# Fitting a minibinder to a MarR family regulator

The binder covers a mostly helical surface of its target, a MarR family transcriptional regulator from Pseudomonadota. The surface mixes nonpolar patches with charged side chains and stretches of loop.

Target sequence: MLARLAQTLEPVRFNALKRGIKGITQKMLTQTLRKLERDGLISCKVFNTVPVTVEYALTPLGDTLTETVATLAHWAEKNIDAVLTAQAAWDARQQAASDAEV

Starting binder, 65 residues in three helices: SPVLMTIVAFIVFLIEVYPERGMPKSAIRGLIMLARLILDYIGEDSEEIRQIRSFLNEKEKELNQ

A model of the two together, with the target as the first chain:
Amino acid sequence: MLARLAQTLEPVRFNALKRGIKGITQKMLTQTLRKLERDGLISCKVFNTVPVTVEYALTPLGDTLTETVATLAHWAEKNIDAVLTAQAAWDARQQAASDAEV
Amino acid sequence: SPVLMTIVAFIVFLIEVYPERGMPKSAIRGLIMLARLILDYIGEDSEEIRQIRSFLNEKEKELNQ
């Protein structure tokens, strides 16, 4: 229900000024967006506004990946507590085994 | 794994899109958790992965406010 409902096929705009505020975060975001554009999952359009406006949109290929990711995100939302519980139990067993080692 | 890193990058993109789309916080939280699970599976420690984890941590803090 989660990501599938909100993930529209419409273009998404990002304010370029917001991205300029944190240099490390902006650099990571730019690298991420370039990789996704290279993979054909998003498209990028630049507008000559003041400040510059950048618009990103899902391609048809990106839409297909969005649906798959949304299904997995839904699973994660419902099951992460169970996963974390299993991890803690496993870690406790490993610690007990380690403590018992002579 | 280039495919798993592409999926993580796409999740990061979706997380940046969601606040403007009115996505519920639970949906964004699910994406954060999915990205972390994938990064844990990859098991690598690179500058790119550390930057992605830092981004996810920052977004989670924003959701809790």

All structures and outcomes here are computed rather than measured, so real binding may differ. Each step modifies the running best, and its substitutions carry forward only if it comes out ahead.

## Around the three helices

Q: Step 1 reverses a charge on helix 3 with E58K. What happens?

A: The prediction comes out about level. Binder E58 rests against target K22, whereas the lysine finds no steady partner, suggesting that this contact matters little.

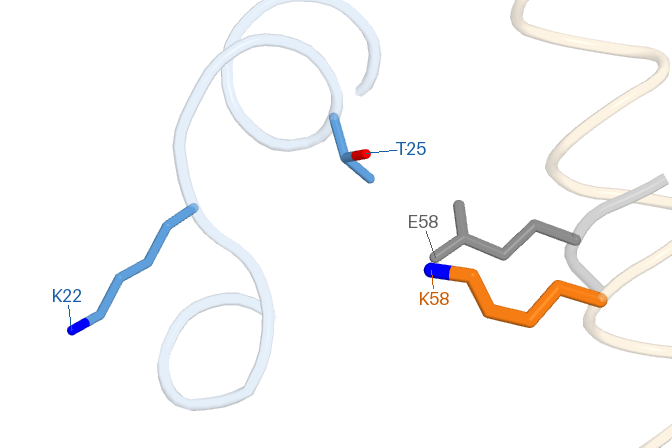
E58K near target K22 and T25, with the old side chain gray, the new one orange and target residues blue. Throughout, dashed lines are the polar contacts of just the one model drawn; only those that persist from model to model count as bonds in the text.

Q: What does L31F on helix 2 do in step 2?

A: It comes out ahead in the prediction and is kept. Leucine touches target A73, while phenylalanine also reaches V69 and A70, plausibly covering this nonpolar patch more fully.

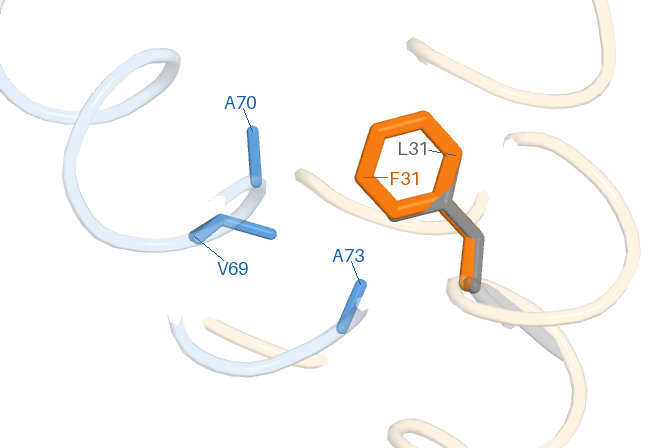
L31F beside target V69, A70 and A73.

Q: How does step 3, I11Y+V17G+F31M, fare?

A: It falls far behind. The original side chains touch target V69, V12 and the patch around A70, respectively, but the variant cannot be placed reliably on the target. No single substitution can be blamed.

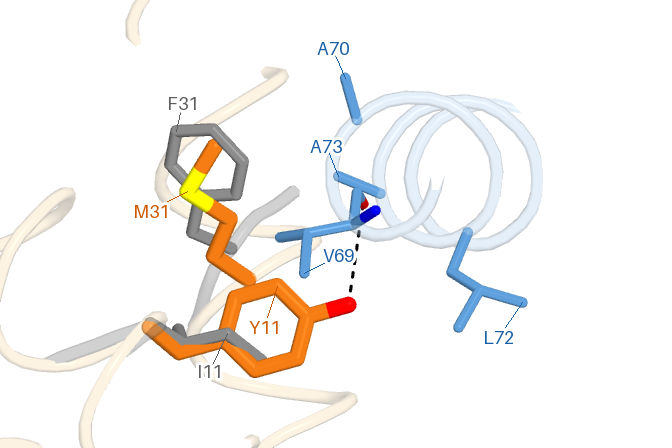
F31M and I11Y with target V69, A70, L72 and A73.

Q: Step 4 makes E16L on helix 1. What follows?

A: The design pulls ahead and becomes the running best. Glutamate touches target I21, and leucine adds G20; a nonpolar side chain probably suits this loop better. Binder Q51 also gains a hydrogen bond to the backbone of target T25.

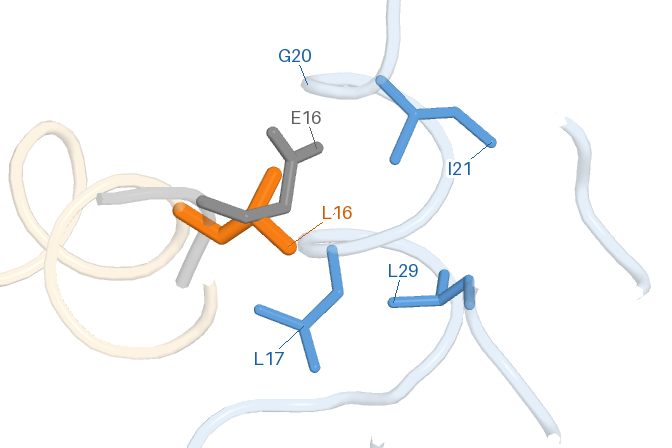
E16L among target L17, G20, I21 and L29.

Q: What comes of A9V+F55L+K59H in step 5?

A: The prediction puts it behind. Binder V9 adds target T32 to the existing L36 contact, and binder L55 retains target I24. Histidine, however, loses the hydrogen bond from binder K59 to the backbone of target G20. That loss may contribute, though no substitution is tested alone.

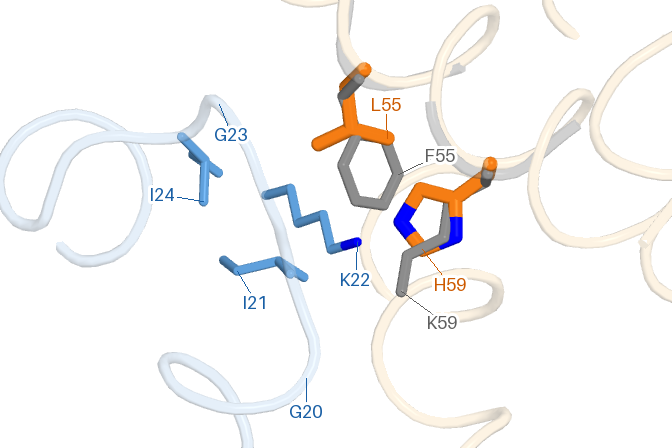
F55L and K59H along target G20 to I24.

Q: Step 6 enlarges a helix 2 side chain with L34F. How does it compare?

A: It comes out behind. Leucine lies against target L72 and A73, but the ring keeps only L72, so the extra bulk seems to fit poorly.

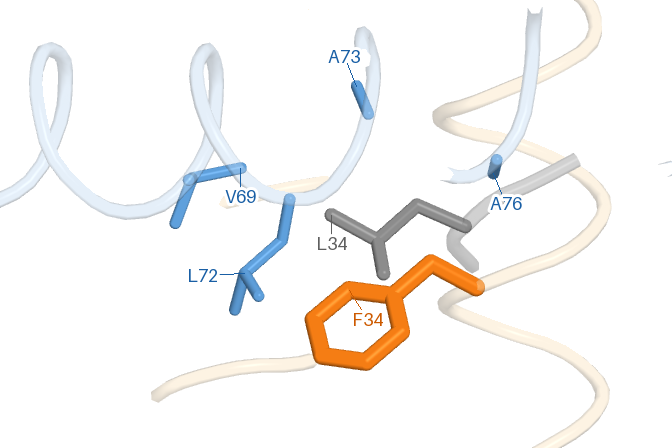
L34F facing target V69, L72, A73 and A76.

Q: And F10S on helix 1, in step 7?

A: This variant trails the running best. Phenylalanine nestles among target L36, L41, L58, G62, L65 and T66, while serine only grazes L36, L41 and L65. The small polar group presumably leaves a largely hydrophobic pocket unfilled.

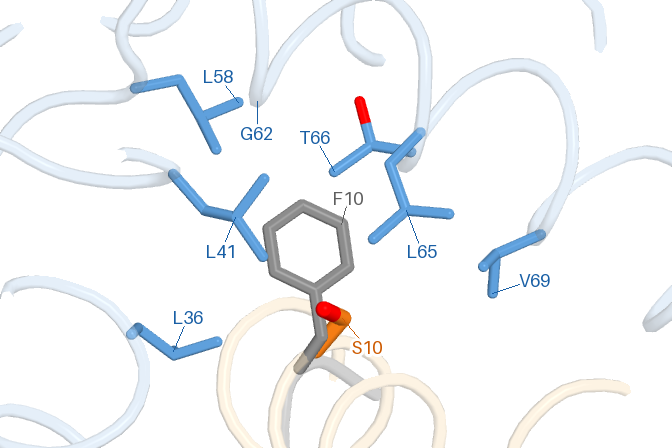
F10S amid target L36, L41, L58, G62, L65 and T66.

## The edges of the interface

Q: Step 8 places E62Y near the binder's C-terminus. What is the effect?

A: The prediction hardly moves. Glutamate only brushes target K22, and tyrosine makes no lasting contact.

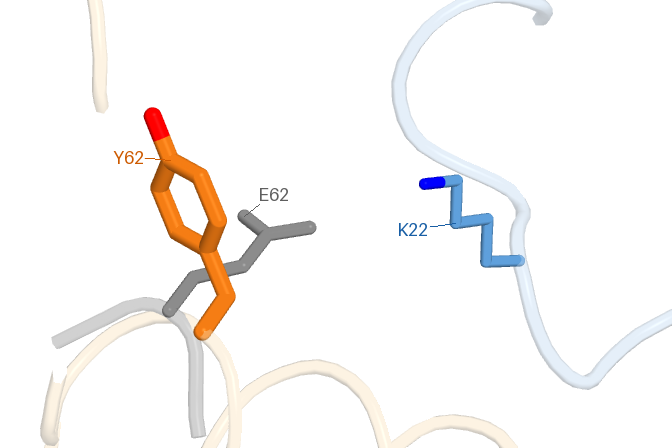
E62Y near target K22.

Q: Where does M33L on helix 2 land in step 9?

A: It finishes roughly even. Both side chains lie against target A76 and I80, which apparently accept either nonpolar shape.

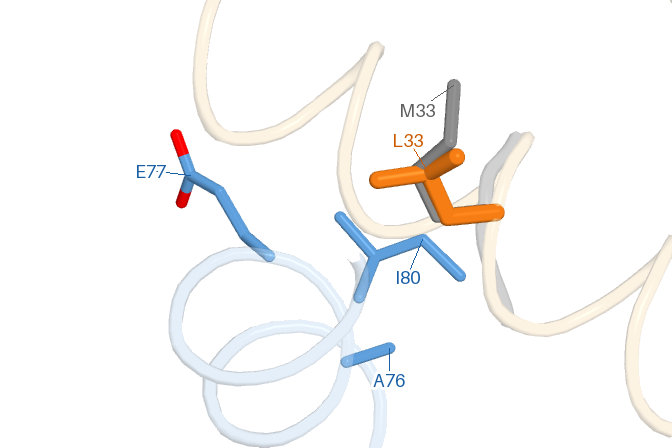
M33L with target A76, E77 and I80.

Q: Step 10 introduces P19R in helix 1. What results?

A: It comes out ahead and carries forward. Neither residue steadily touches the target, so the contacts do not explain the gain. Proline tends to disrupt helices, but whether that matters here is uncertain.

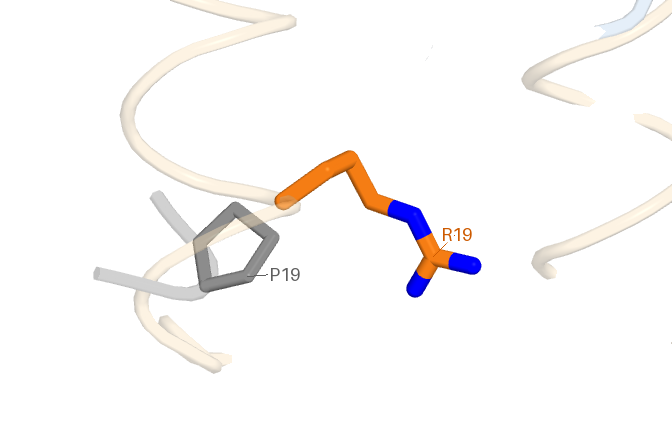
P19R, with no target residue close enough to be drawn.

Q: What about R21Q on the same helix, in step 11?

A: The two designs are about level, so arginine stays. It forms hydrogen bonds to the backbone of target E10 and P11, while glutamine keeps the bond to E10 and still leans on that residue.

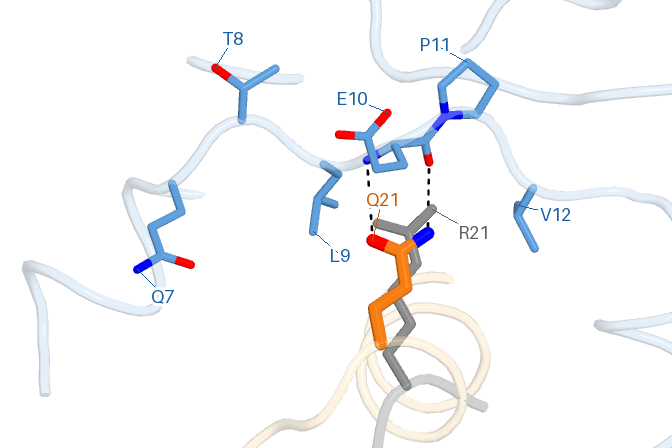
R21Q beside target Q7 to V12.

Q: Step 12 combines T6R+R21Q+F31K. How does the set do?

A: It comes out ahead in the prediction, and all three substitutions are kept. Binder R6 replaces threonine's hydrogen bond to target D39 with a salt bridge, despite the like charge of target R38 nearby. Binder Q21 bonds to the backbone of target E10 but not P11, and binder K31 retains only target V69 of the ring's partners. The salt bridge is a plausible contributor, but it is not isolated, and R21Q alone makes little difference.

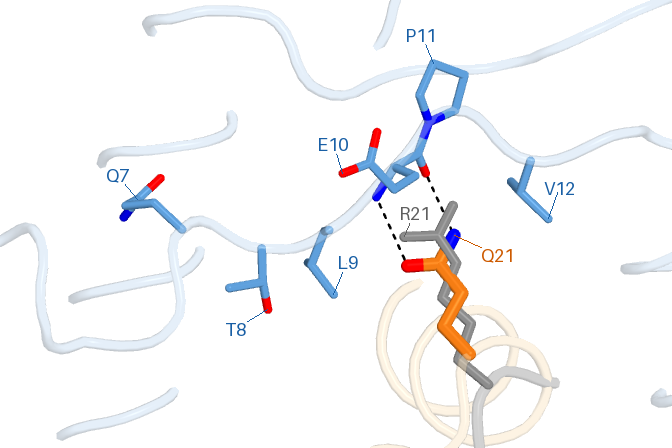
R21Q with target L9, E10, P11 and V12.

## Helix 1 and the target's loops

Q: Step 13 tries L16F. What does a ring do here?

A: It drops the design far behind. Leucine touches target L17, G20 and I21, whereas phenylalanine keeps I21 and shifts toward M28 and L29. Binder Q51 also loses its hold on target T25 and M28. Together with step 4, this suggests a site suited to a nonpolar group of moderate size.

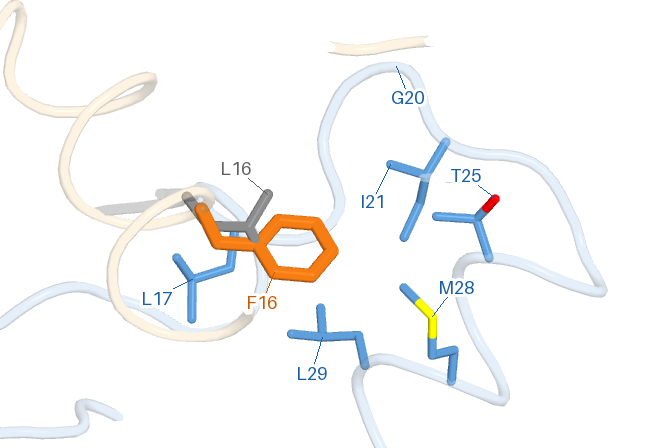
L16F among target L17, G20, I21, M28 and L29.

Q: How does M23R, in the loop after helix 1, fare in step 14?

A: The prediction places it ahead, making it the running best. Arginine preserves methionine's contact with target L9 and adds a hydrogen bond to the backbone of target A6. Its long stem and polar tip appear to serve both roles. Binder R19 now also touches target G20.

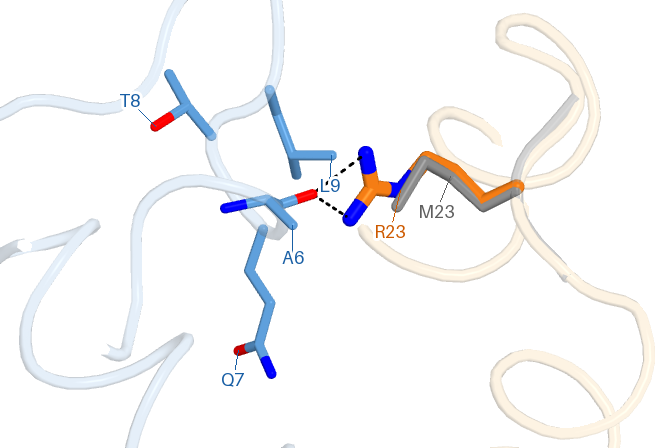
M23R alongside target A6 to L9.

Q: Step 15 trims a helix 1 side chain with I7V. What changes?

A: The design comes out about even. Neither residue has a steady target partner, which may be why the missing methyl group matters little.

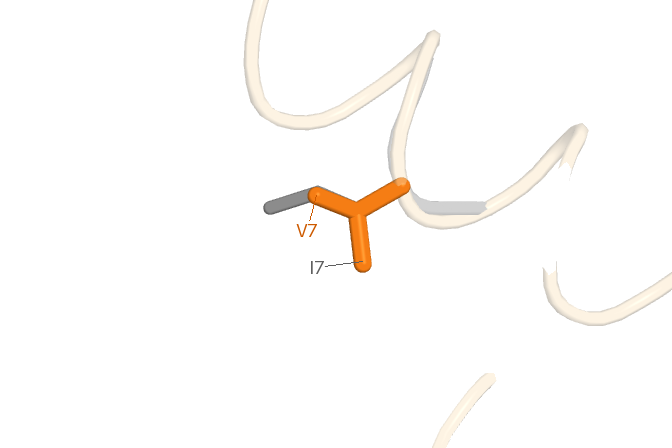
I7V, with no target residue within drawing range.

Q: Step 16 returns to helix 3 with E58W. Where does it land?

A: It ends neither ahead nor behind. In the running best, glutamate forms a salt bridge with target K22; tryptophan touches that residue without pairing charges. As in step 1, the negative charge seems dispensable.

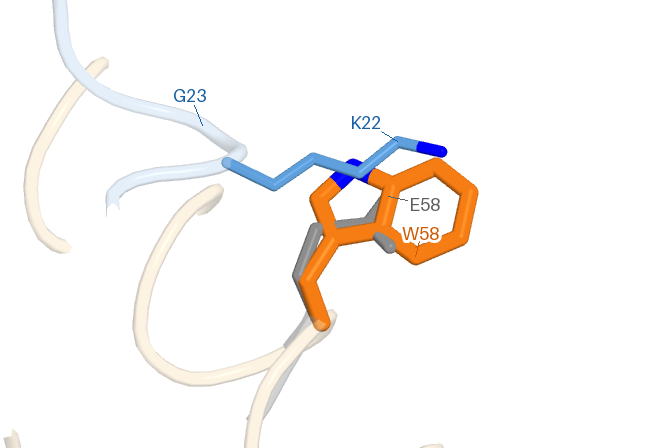
E58W next to target K22 and G23.

Q: What follows from the binder substitution R19M in step 17?

A: The variant comes out far behind. Methionine loses arginine's contact with target G20, and the polar links from binder R23, Q51 and E58 to target A6, T25 and K22 disappear too. Arginine therefore seems to offer something beyond simply replacing proline.

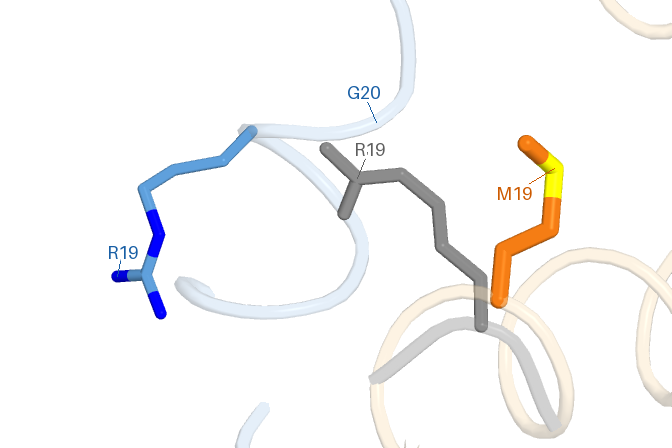
Binder R19M near target R19 and G20.

Q: Step 18 makes L14F on helix 1. How does it compare?

A: The prediction leaves it far behind. Leucine sits against target T66 and V69, while phenylalanine trades V69 for L58. Binder K31 also loses target V69, and binder R23 loses its bond to target A6, hinting that the ring disturbs the wider fit.

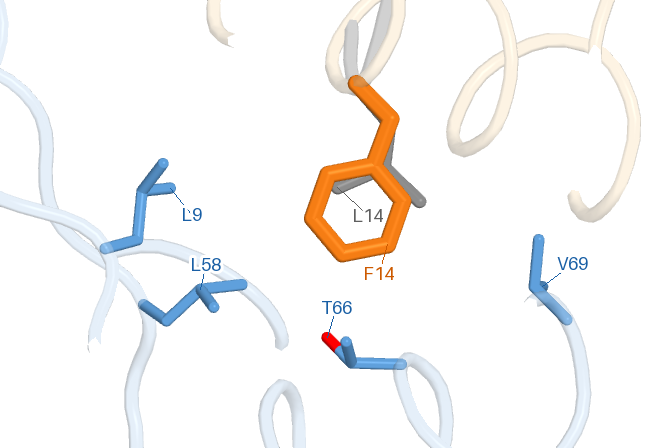
L14F with target L9, L58, T66 and V69.

## The whole interface

The overall best is the design from step 14, carrying T6R+E16L+P19R+R21Q+M23R+L31K. It comes out far ahead of the start, with a confidently predicted interface.

Its sequence: SPVLMRIVAFIVFLILVYREQGRPKSAIRGKIMLARLILDYIGEDSEEIRQIRSFLNEKEKELNQ

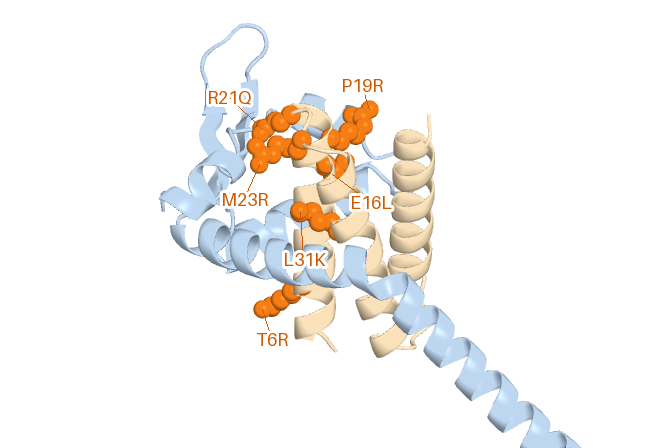
The final complex, with the target pale blue, the binder pale orange and side chains that differ from the start as orange spheres.

The predictions favor a closely fitted nonpolar face on helix 1: a large hydrophobic group like binder F10 in the pocket around target L36 and L65, and leucines at binder positions 14 and 16. On helix 2, they prefer leucine to phenylalanine at 34 and accept methionine or leucine at 33. Position 31 is less settled, since phenylalanine helps alone while lysine arrives only in combination.

Around this core, they favor arginine at binder positions 19 and 23, near target G20 and A6, and possibly at 6, opposite target D39. Hydrogen bonds from binder Q51 and K59 to the target's backbone may be worth preserving, while binder positions 7, 58 and 62 tolerate the substitutions tried. For predicted binding, avoid phenylalanine at binder positions 14, 16 and 34, serine at 10 and methionine at 19.